The target was cold shock protein CspA: MNNGTVKWFHADKGFGFIERDNGNDVFVHYSVIAGEGYKSLEEGQNVDFDIVEGQRGEQATNVVVM

The starting design was an 86-residue minibinder: DELMETMKGHDVKVIVRIQKKKRGVRANIAIIFEDDRVEVFTVDVSVSEAGRIVQTLARKANAVEVMRDPEGNPVIIFYIRKENLQ

A model of the two together, with the target as the first chain:
């Protein structure tokens, strides 16, 4: 489980980036945001998430707003 | 190259974010498929190579949107139908 801060999220487009303390920004798609309610994020929100490492990059999954 | 192979046969939305570095740029490339599956490519390349990537995607796209993130980095969204990938 990783922790980060939402750098930005474009609600209308459904994607954004999470800033990490010790790494590159991580892409986040609205479909991986956990929980009930709306699937969106706001700049500055603290989140916990898992990282999926693909062949050439990292993306967030299981994103939970803290 | 590998980017094109990944997209082949699918309608996709391709998001390219270009982040300036000391030398060259970091390109974050996210490919979003119709079923919301996402493939990500993060590459550090020259400005000219990043330009070639964007140009190639633009030629295949049916529509393009351009915006900037809060830090001023370009974010480009390419909407590409599978017919343009063959």
């Amino acid at each position: 489980m990783n922790n980060g801060t939402v750098k930005w999220f474009h609600a209308d487009k459904g994607f954004g980036f999470i800033e990490r303390d010790n790494g590159n920004d991580v892409f986040v798609h609205y479909s991986v945001i956990a929980g009930e309610g709306y699937k969106s994020l706001e700049e500055g929100q603290n989140v916990d998430f898992d990282i999926v490492e693909g062949q050439r990059g990292e993306q967030a999954t299981n994103v939970v707003v803290m | 190259d590998e980017l094109m192979e990944t997209m082949k046969g699918h309608d996709v939305k391709v998001i390219v974010r270009i982040q300036k570095k000391k030398r060259g740029v970091r390109a974050n490339i996210a490919i979003i498929f119709e079923d919301d599956r996402v493939e990500v490519f993060t590459v550090d390349v020259s400005v000219s190579e990043a330009g070639r990537i964007v140009q190639t995607l633009a030629r295949k796209a049916n529509a393009v949107e351009v915006m900037r993130d809060p830090e001023g980095n370009p974010v480009i969204i390419f909407y590409i139908r599978k017919e343009n990938l063959q």

The site on CspA centred on the aromatic strand residues Trp8, Phe15, Phe17 and Phe27, together with His29. Around them lay the charged Lys7, Lys13 and Asp25, and a loop carrying Arg56 and Gly57. The binder covered this surface mainly with its own strands. All structures and effects reported here were computed rather than measured, and real binding may differ.

## Mutant 1: Thr42Val

Thr42, in the binder's third strand, shared a backbone hydrogen bond with target Arg56. Swapping it for valine left computed binding about level. Valine kept that bond, which needs no particular side chain, and added contact with target Gly57. The starting design remained the reference, the best design so far and the parent of the next mutant.

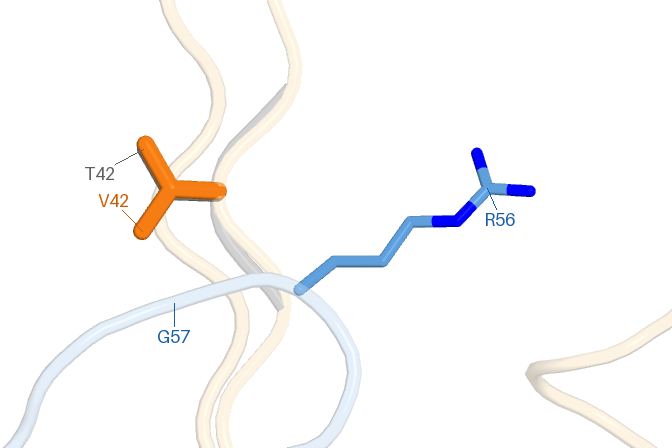
Thr42Val beside target Arg56 and Gly57, with the old side chain in gray, the new in orange and target residues in blue. Dashes in these pictures mark polar contacts in a single prediction; the text follows the consensus of the predictions, so the two can differ.

## Mutant 2: Gln19Asn

Gln19, in the binder's first strand, only grazed target Asp25. Predicted affinity hardly moved with asparagine, and the swap was dropped. The shorter amide made no lasting contact, but there had probably been little to lose.

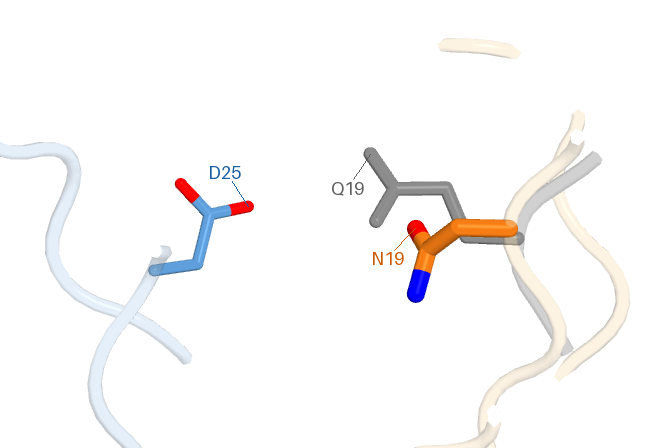
Gln19Asn with target Asp25.

## Mutant 3: Arg17Tyr

Arg17, also in the first strand, rested on target Phe17 and formed a salt bridge with Asp25, but lay near the positive Lys7. With tyrosine, predicted affinity increased, and this mutant became the reference. Tyr17 hydrogen-bonded to target Lys7 and Trp8 and packed against Trp8 and Phe17, while binder Gln19 gained a hydrogen bond to target Asp25. Relief of charge repulsion and a ring suited to the aromatic surface likely outweighed the lost salt bridge.

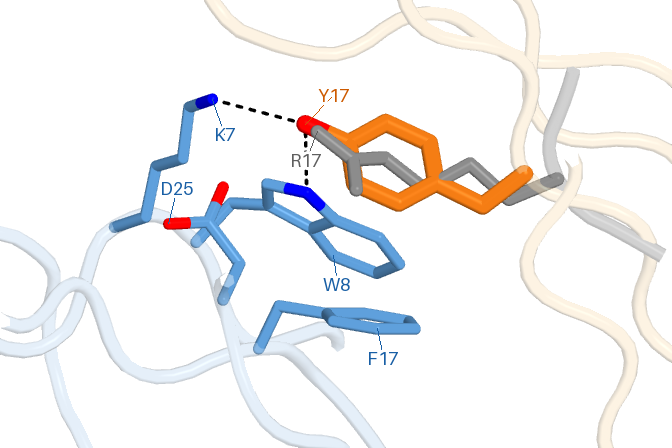
Arg17Tyr among target Lys7, Trp8, Phe17 and Asp25.

## Mutant 4: Thr42Val

This swap recurred with Tyr17 present, Thr42 still bonding to the backbone of target Arg56. Computed binding was again essentially unchanged, so threonine stayed. Valine preserved the bond and touched target Gly57, apparently to little benefit.

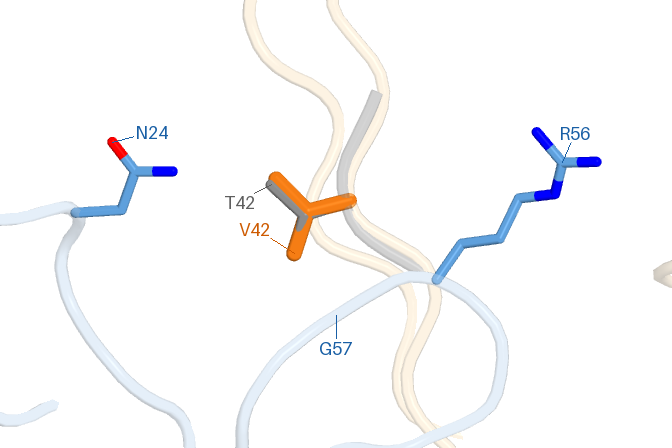
Thr42Val near target Asn24, Arg56 and Gly57.

## Mutant 5: Asp36Asn

Asp36, in the binder's third strand, lay against target His29 and hydrogen-bonded to Tyr30. The asparagine mutant was expected to bind about as well as the reference and was not retained. Both contacts survived, suggesting that neither depended on a negative charge.

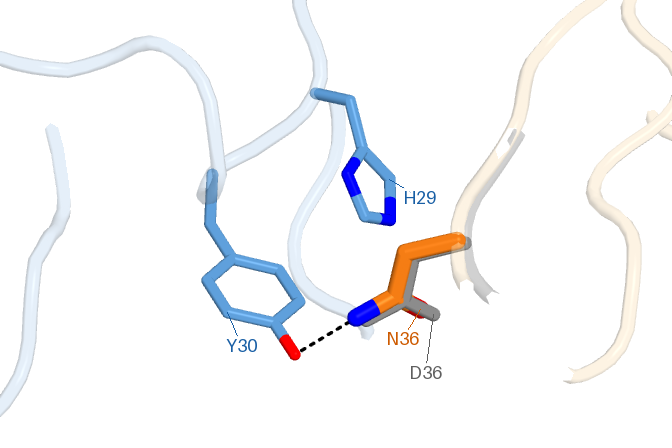
Asp36Asn beside target His29 and Tyr30.

## Mutant 6: Glu2Asp

Glu2, in the binder's first helix, formed a salt bridge with target Arg56. Shortening it made no appreciable difference to predicted affinity, and the reference stood. Aspartate scarcely reached the arginine, so this bridge probably contributed little.

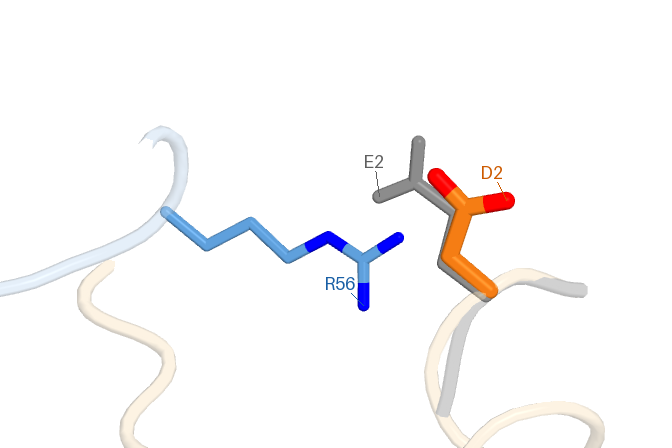
Glu2Asp with target Arg56.

## Mutant 7: Glu71Leu

From a binder loop, Glu71 paired with the opposite charge of target Lys7. Computed binding held steady with leucine, which was not carried forward. Leu71 had no persistent target contact, implying another dispensable salt bridge.

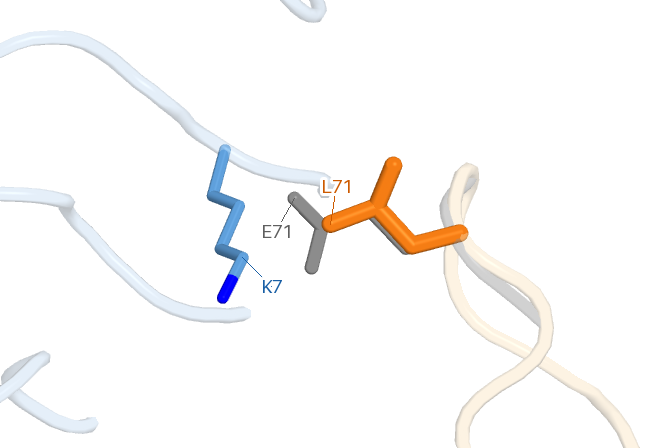
Glu71Leu with target Lys7.

## Mutant 8: Val40Gln

Val40, in the binder's third strand, sat against target Phe27, Gly57 and Gln59 and shared a backbone hydrogen bond with Gly57. Computed binding went down with glutamine, so valine stayed. Gln40 still touched target Phe27 and bonded to its backbone, but lost the other contacts, and binder Thr42 lost its bond to target Arg56. The longer, polar side chain seemingly disturbed the pairing between this strand and the target loop.

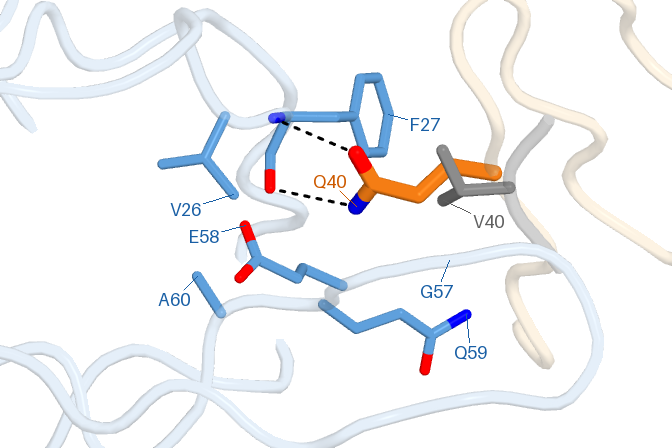
Val40Gln among target Phe27, Gly57, Gln59 and their neighbours.

## Mutant 9: Asp36Glu, Met67Ala and Asp69Ala

Binder Asp36 contacted target His29 and Tyr30; in the fourth strand, Met67 touched target His10 and Lys13, and Asp69 touched target Trp8. Predicted affinity decreased, and all three swaps were discarded. Glu36 kept its contacts and added packing against Tyr30, Ala69 still met Trp8, and Ala67 reached only target His10. Reduced packing by the small alanines is plausible, but no swap was isolated.

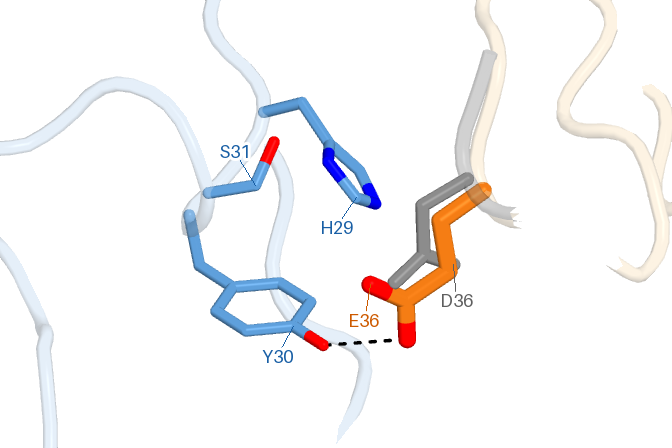
Asp36Glu beside target His29, Tyr30 and Ser31.

## Mutant 10: Asn28Arg

Asn28, in the binder's second strand, leaned on target Phe17. The arginine mutant was expected to be a weaker binder and was set aside. Arg28 retained that contact and added packing and a hydrogen bond to the backbone of target Asp25, so its contacts did not explain the decline.

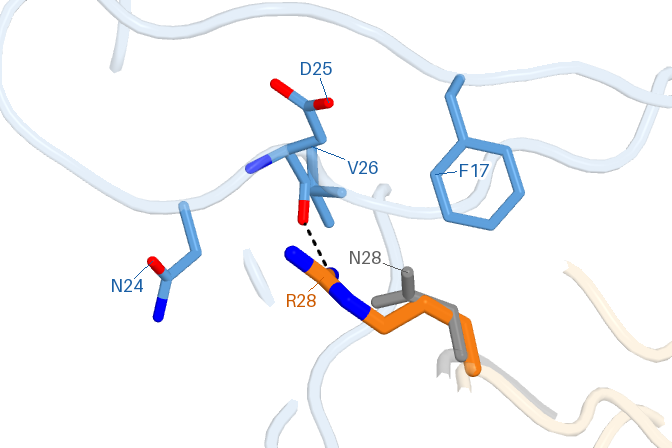
Asn28Arg near target Phe17, Asn24, Asp25 and Val26.

## Mutant 11: Asp36Asn, Thr42Val and Ile77Leu

Two earlier swaps, at Asp36 (facing target His29 and Tyr30) and Thr42 (facing target Arg56), were joined by one at Ile77, which touched target Lys13 and Phe15 from the fifth strand. Computed binding went up, and all three entered the reference. Each new residue kept its predecessor's partners, leaving no obvious explanation. The first two swaps had been neutral singly, but Leu77 was never tested alone, so either it or the combination could have been responsible.

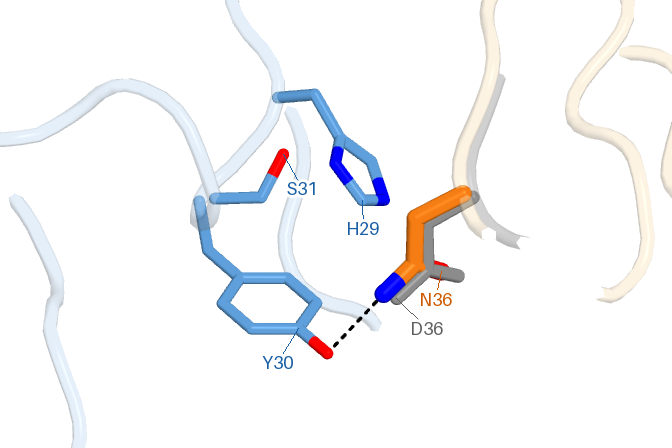
Asp36Asn beside target His29, Tyr30 and Ser31.

## Mutant 12: Tyr17Arg

This swap returned arginine to the position where Tyr17 engaged target Lys7, Trp8 and Phe17. Predicted affinity decreased sharply, and tyrosine was kept. Arg17 recovered the salt bridge with target Asp25 but gave up both hydrogen bonds and the Trp8 packing, and again placed positive charge near Lys7. This supported the earlier inference that an uncharged, hydrogen-bonding ring suited the position.

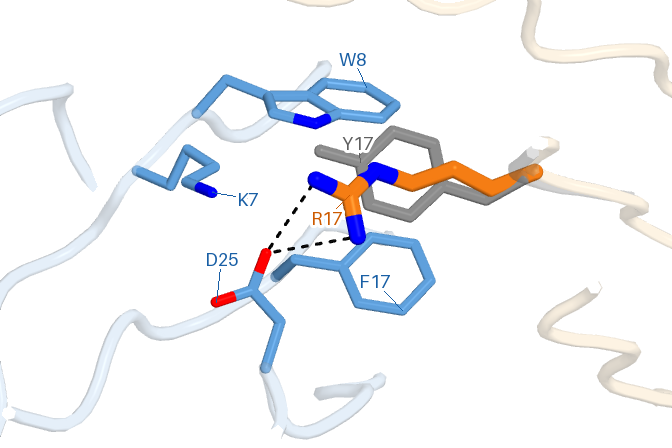
Tyr17Arg among target Lys7, Trp8, Phe17 and Asp25.

## Mutant 13: Gln19Lys

In the reference, Gln19 hydrogen-bonded to target Asp25. Lysine sent computed binding down and was not adopted. It formed a salt bridge with Asp25 but also approached target Lys7; as at binder position 17, repulsion may have outweighed attraction.

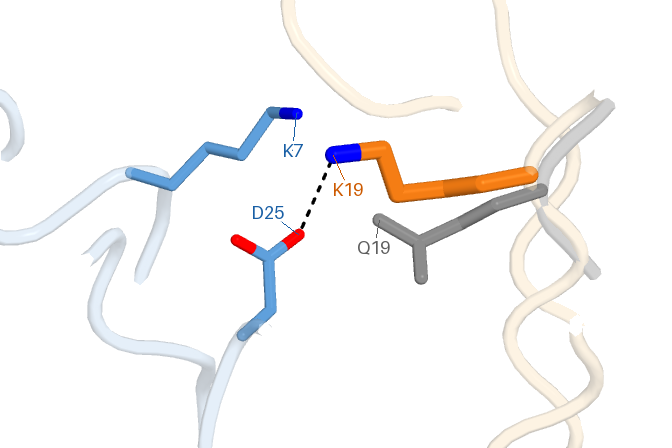
Gln19Lys with target Lys7 and Asp25.

## Mutant 14: Gln19Phe, Phe41Leu and Val42Leu

Binder Gln19 bonded to target Asp25, while Phe41 and Val42 held target Arg56 through packing and a backbone hydrogen bond, respectively. Together the swaps gave what was expected to be a weaker binder, and none was kept. Phe19 merely brushed target Lys7, both leucines scarcely reached Arg56, and binder Val40 lost contact with target Phe27. Any of these losses could have contributed.

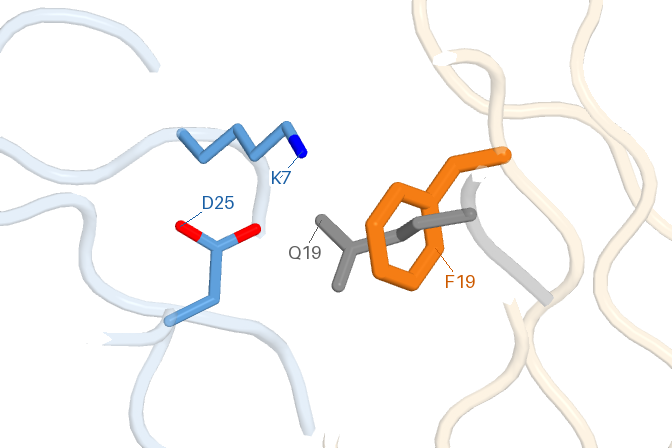
Gln19Phe with target Lys7 and Asp25.

## Mutant 15: Val43Glu

Val43, in the binder's third strand, had no regular partner on the target. Predicted affinity increased with glutamate, making this mutant the reference. Binder Glu43 formed a salt bridge with target Arg56, probably helping by adding a complementary charge beside an existing backbone bond. The bridge from binder Glu71 to target Lys7 disappeared, but had already seemed dispensable.

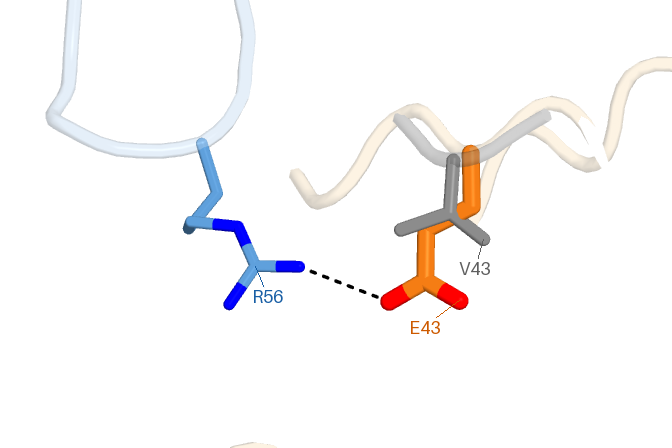
Val43Glu with target Arg56.

## Mutant 16: His10Phe

The binder's own His10 lay in a loop without sustained target contact. Phenylalanine left computed binding much as before, and the reference was unchanged. It too made no stable contact, presumably being too distant.

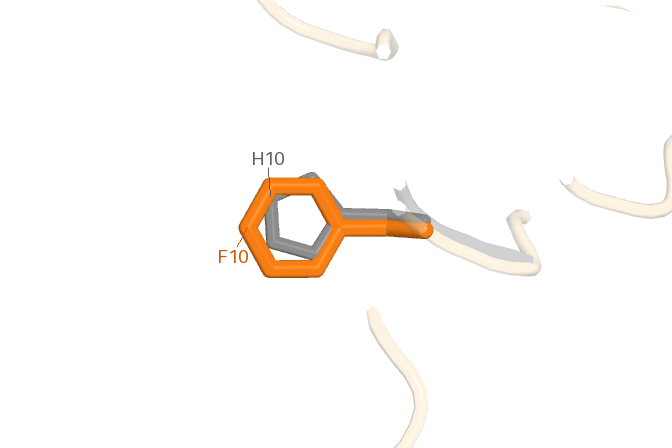
His10Phe, with no target residue close enough to be drawn.

## The final design and the target's preferences

The best design overall was mutant 15: DELMETMKGHDVKVIVYIQKKKRGVRANIAIIFEDNRVEVFVEDVSVSEAGRIVQTLARKANAVEVMRDPEGNPVILFYIRKENLQ

It carried Arg17Tyr, Asp36Asn, Thr42Val, Val43Glu and Ile77Leu. Its interface was modelled with confidence, and it was expected to be a much stronger binder than the starting design.

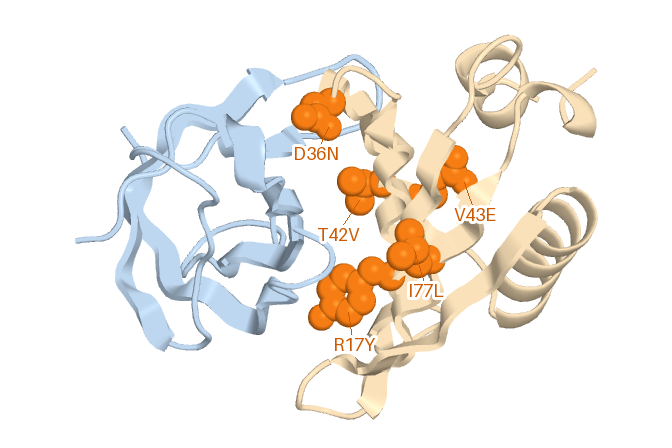
The final complex, with the target in pale blue, the binder in pale orange and side chains that differ from the start as orange spheres.

The predictions favored a largely nonpolar face over the aromatic centre of CspA, with binder Ile15, Ala30, Ile32, Val38, Val40 and Leu77 covering target Phe15 and Phe27, although most of these positions were never varied. The clearest preference was for tyrosine over arginine at binder position 17, where a ring could meet target Trp8 and Phe17 and a hydroxyl could form hydrogen bonds.

Along the binder's third strand, the predictions favored a compact valine at 40, intact backbone bonds to target Arg56 and Gly57, and an acidic residue at 43. Position 36 accepted aspartate or asparagine, and 42 threonine or valine. They argued against positive charge near target Lys7 at binder positions 17 and 19, against arginine at 28, and against swaps that loosened the third strand from the target loop.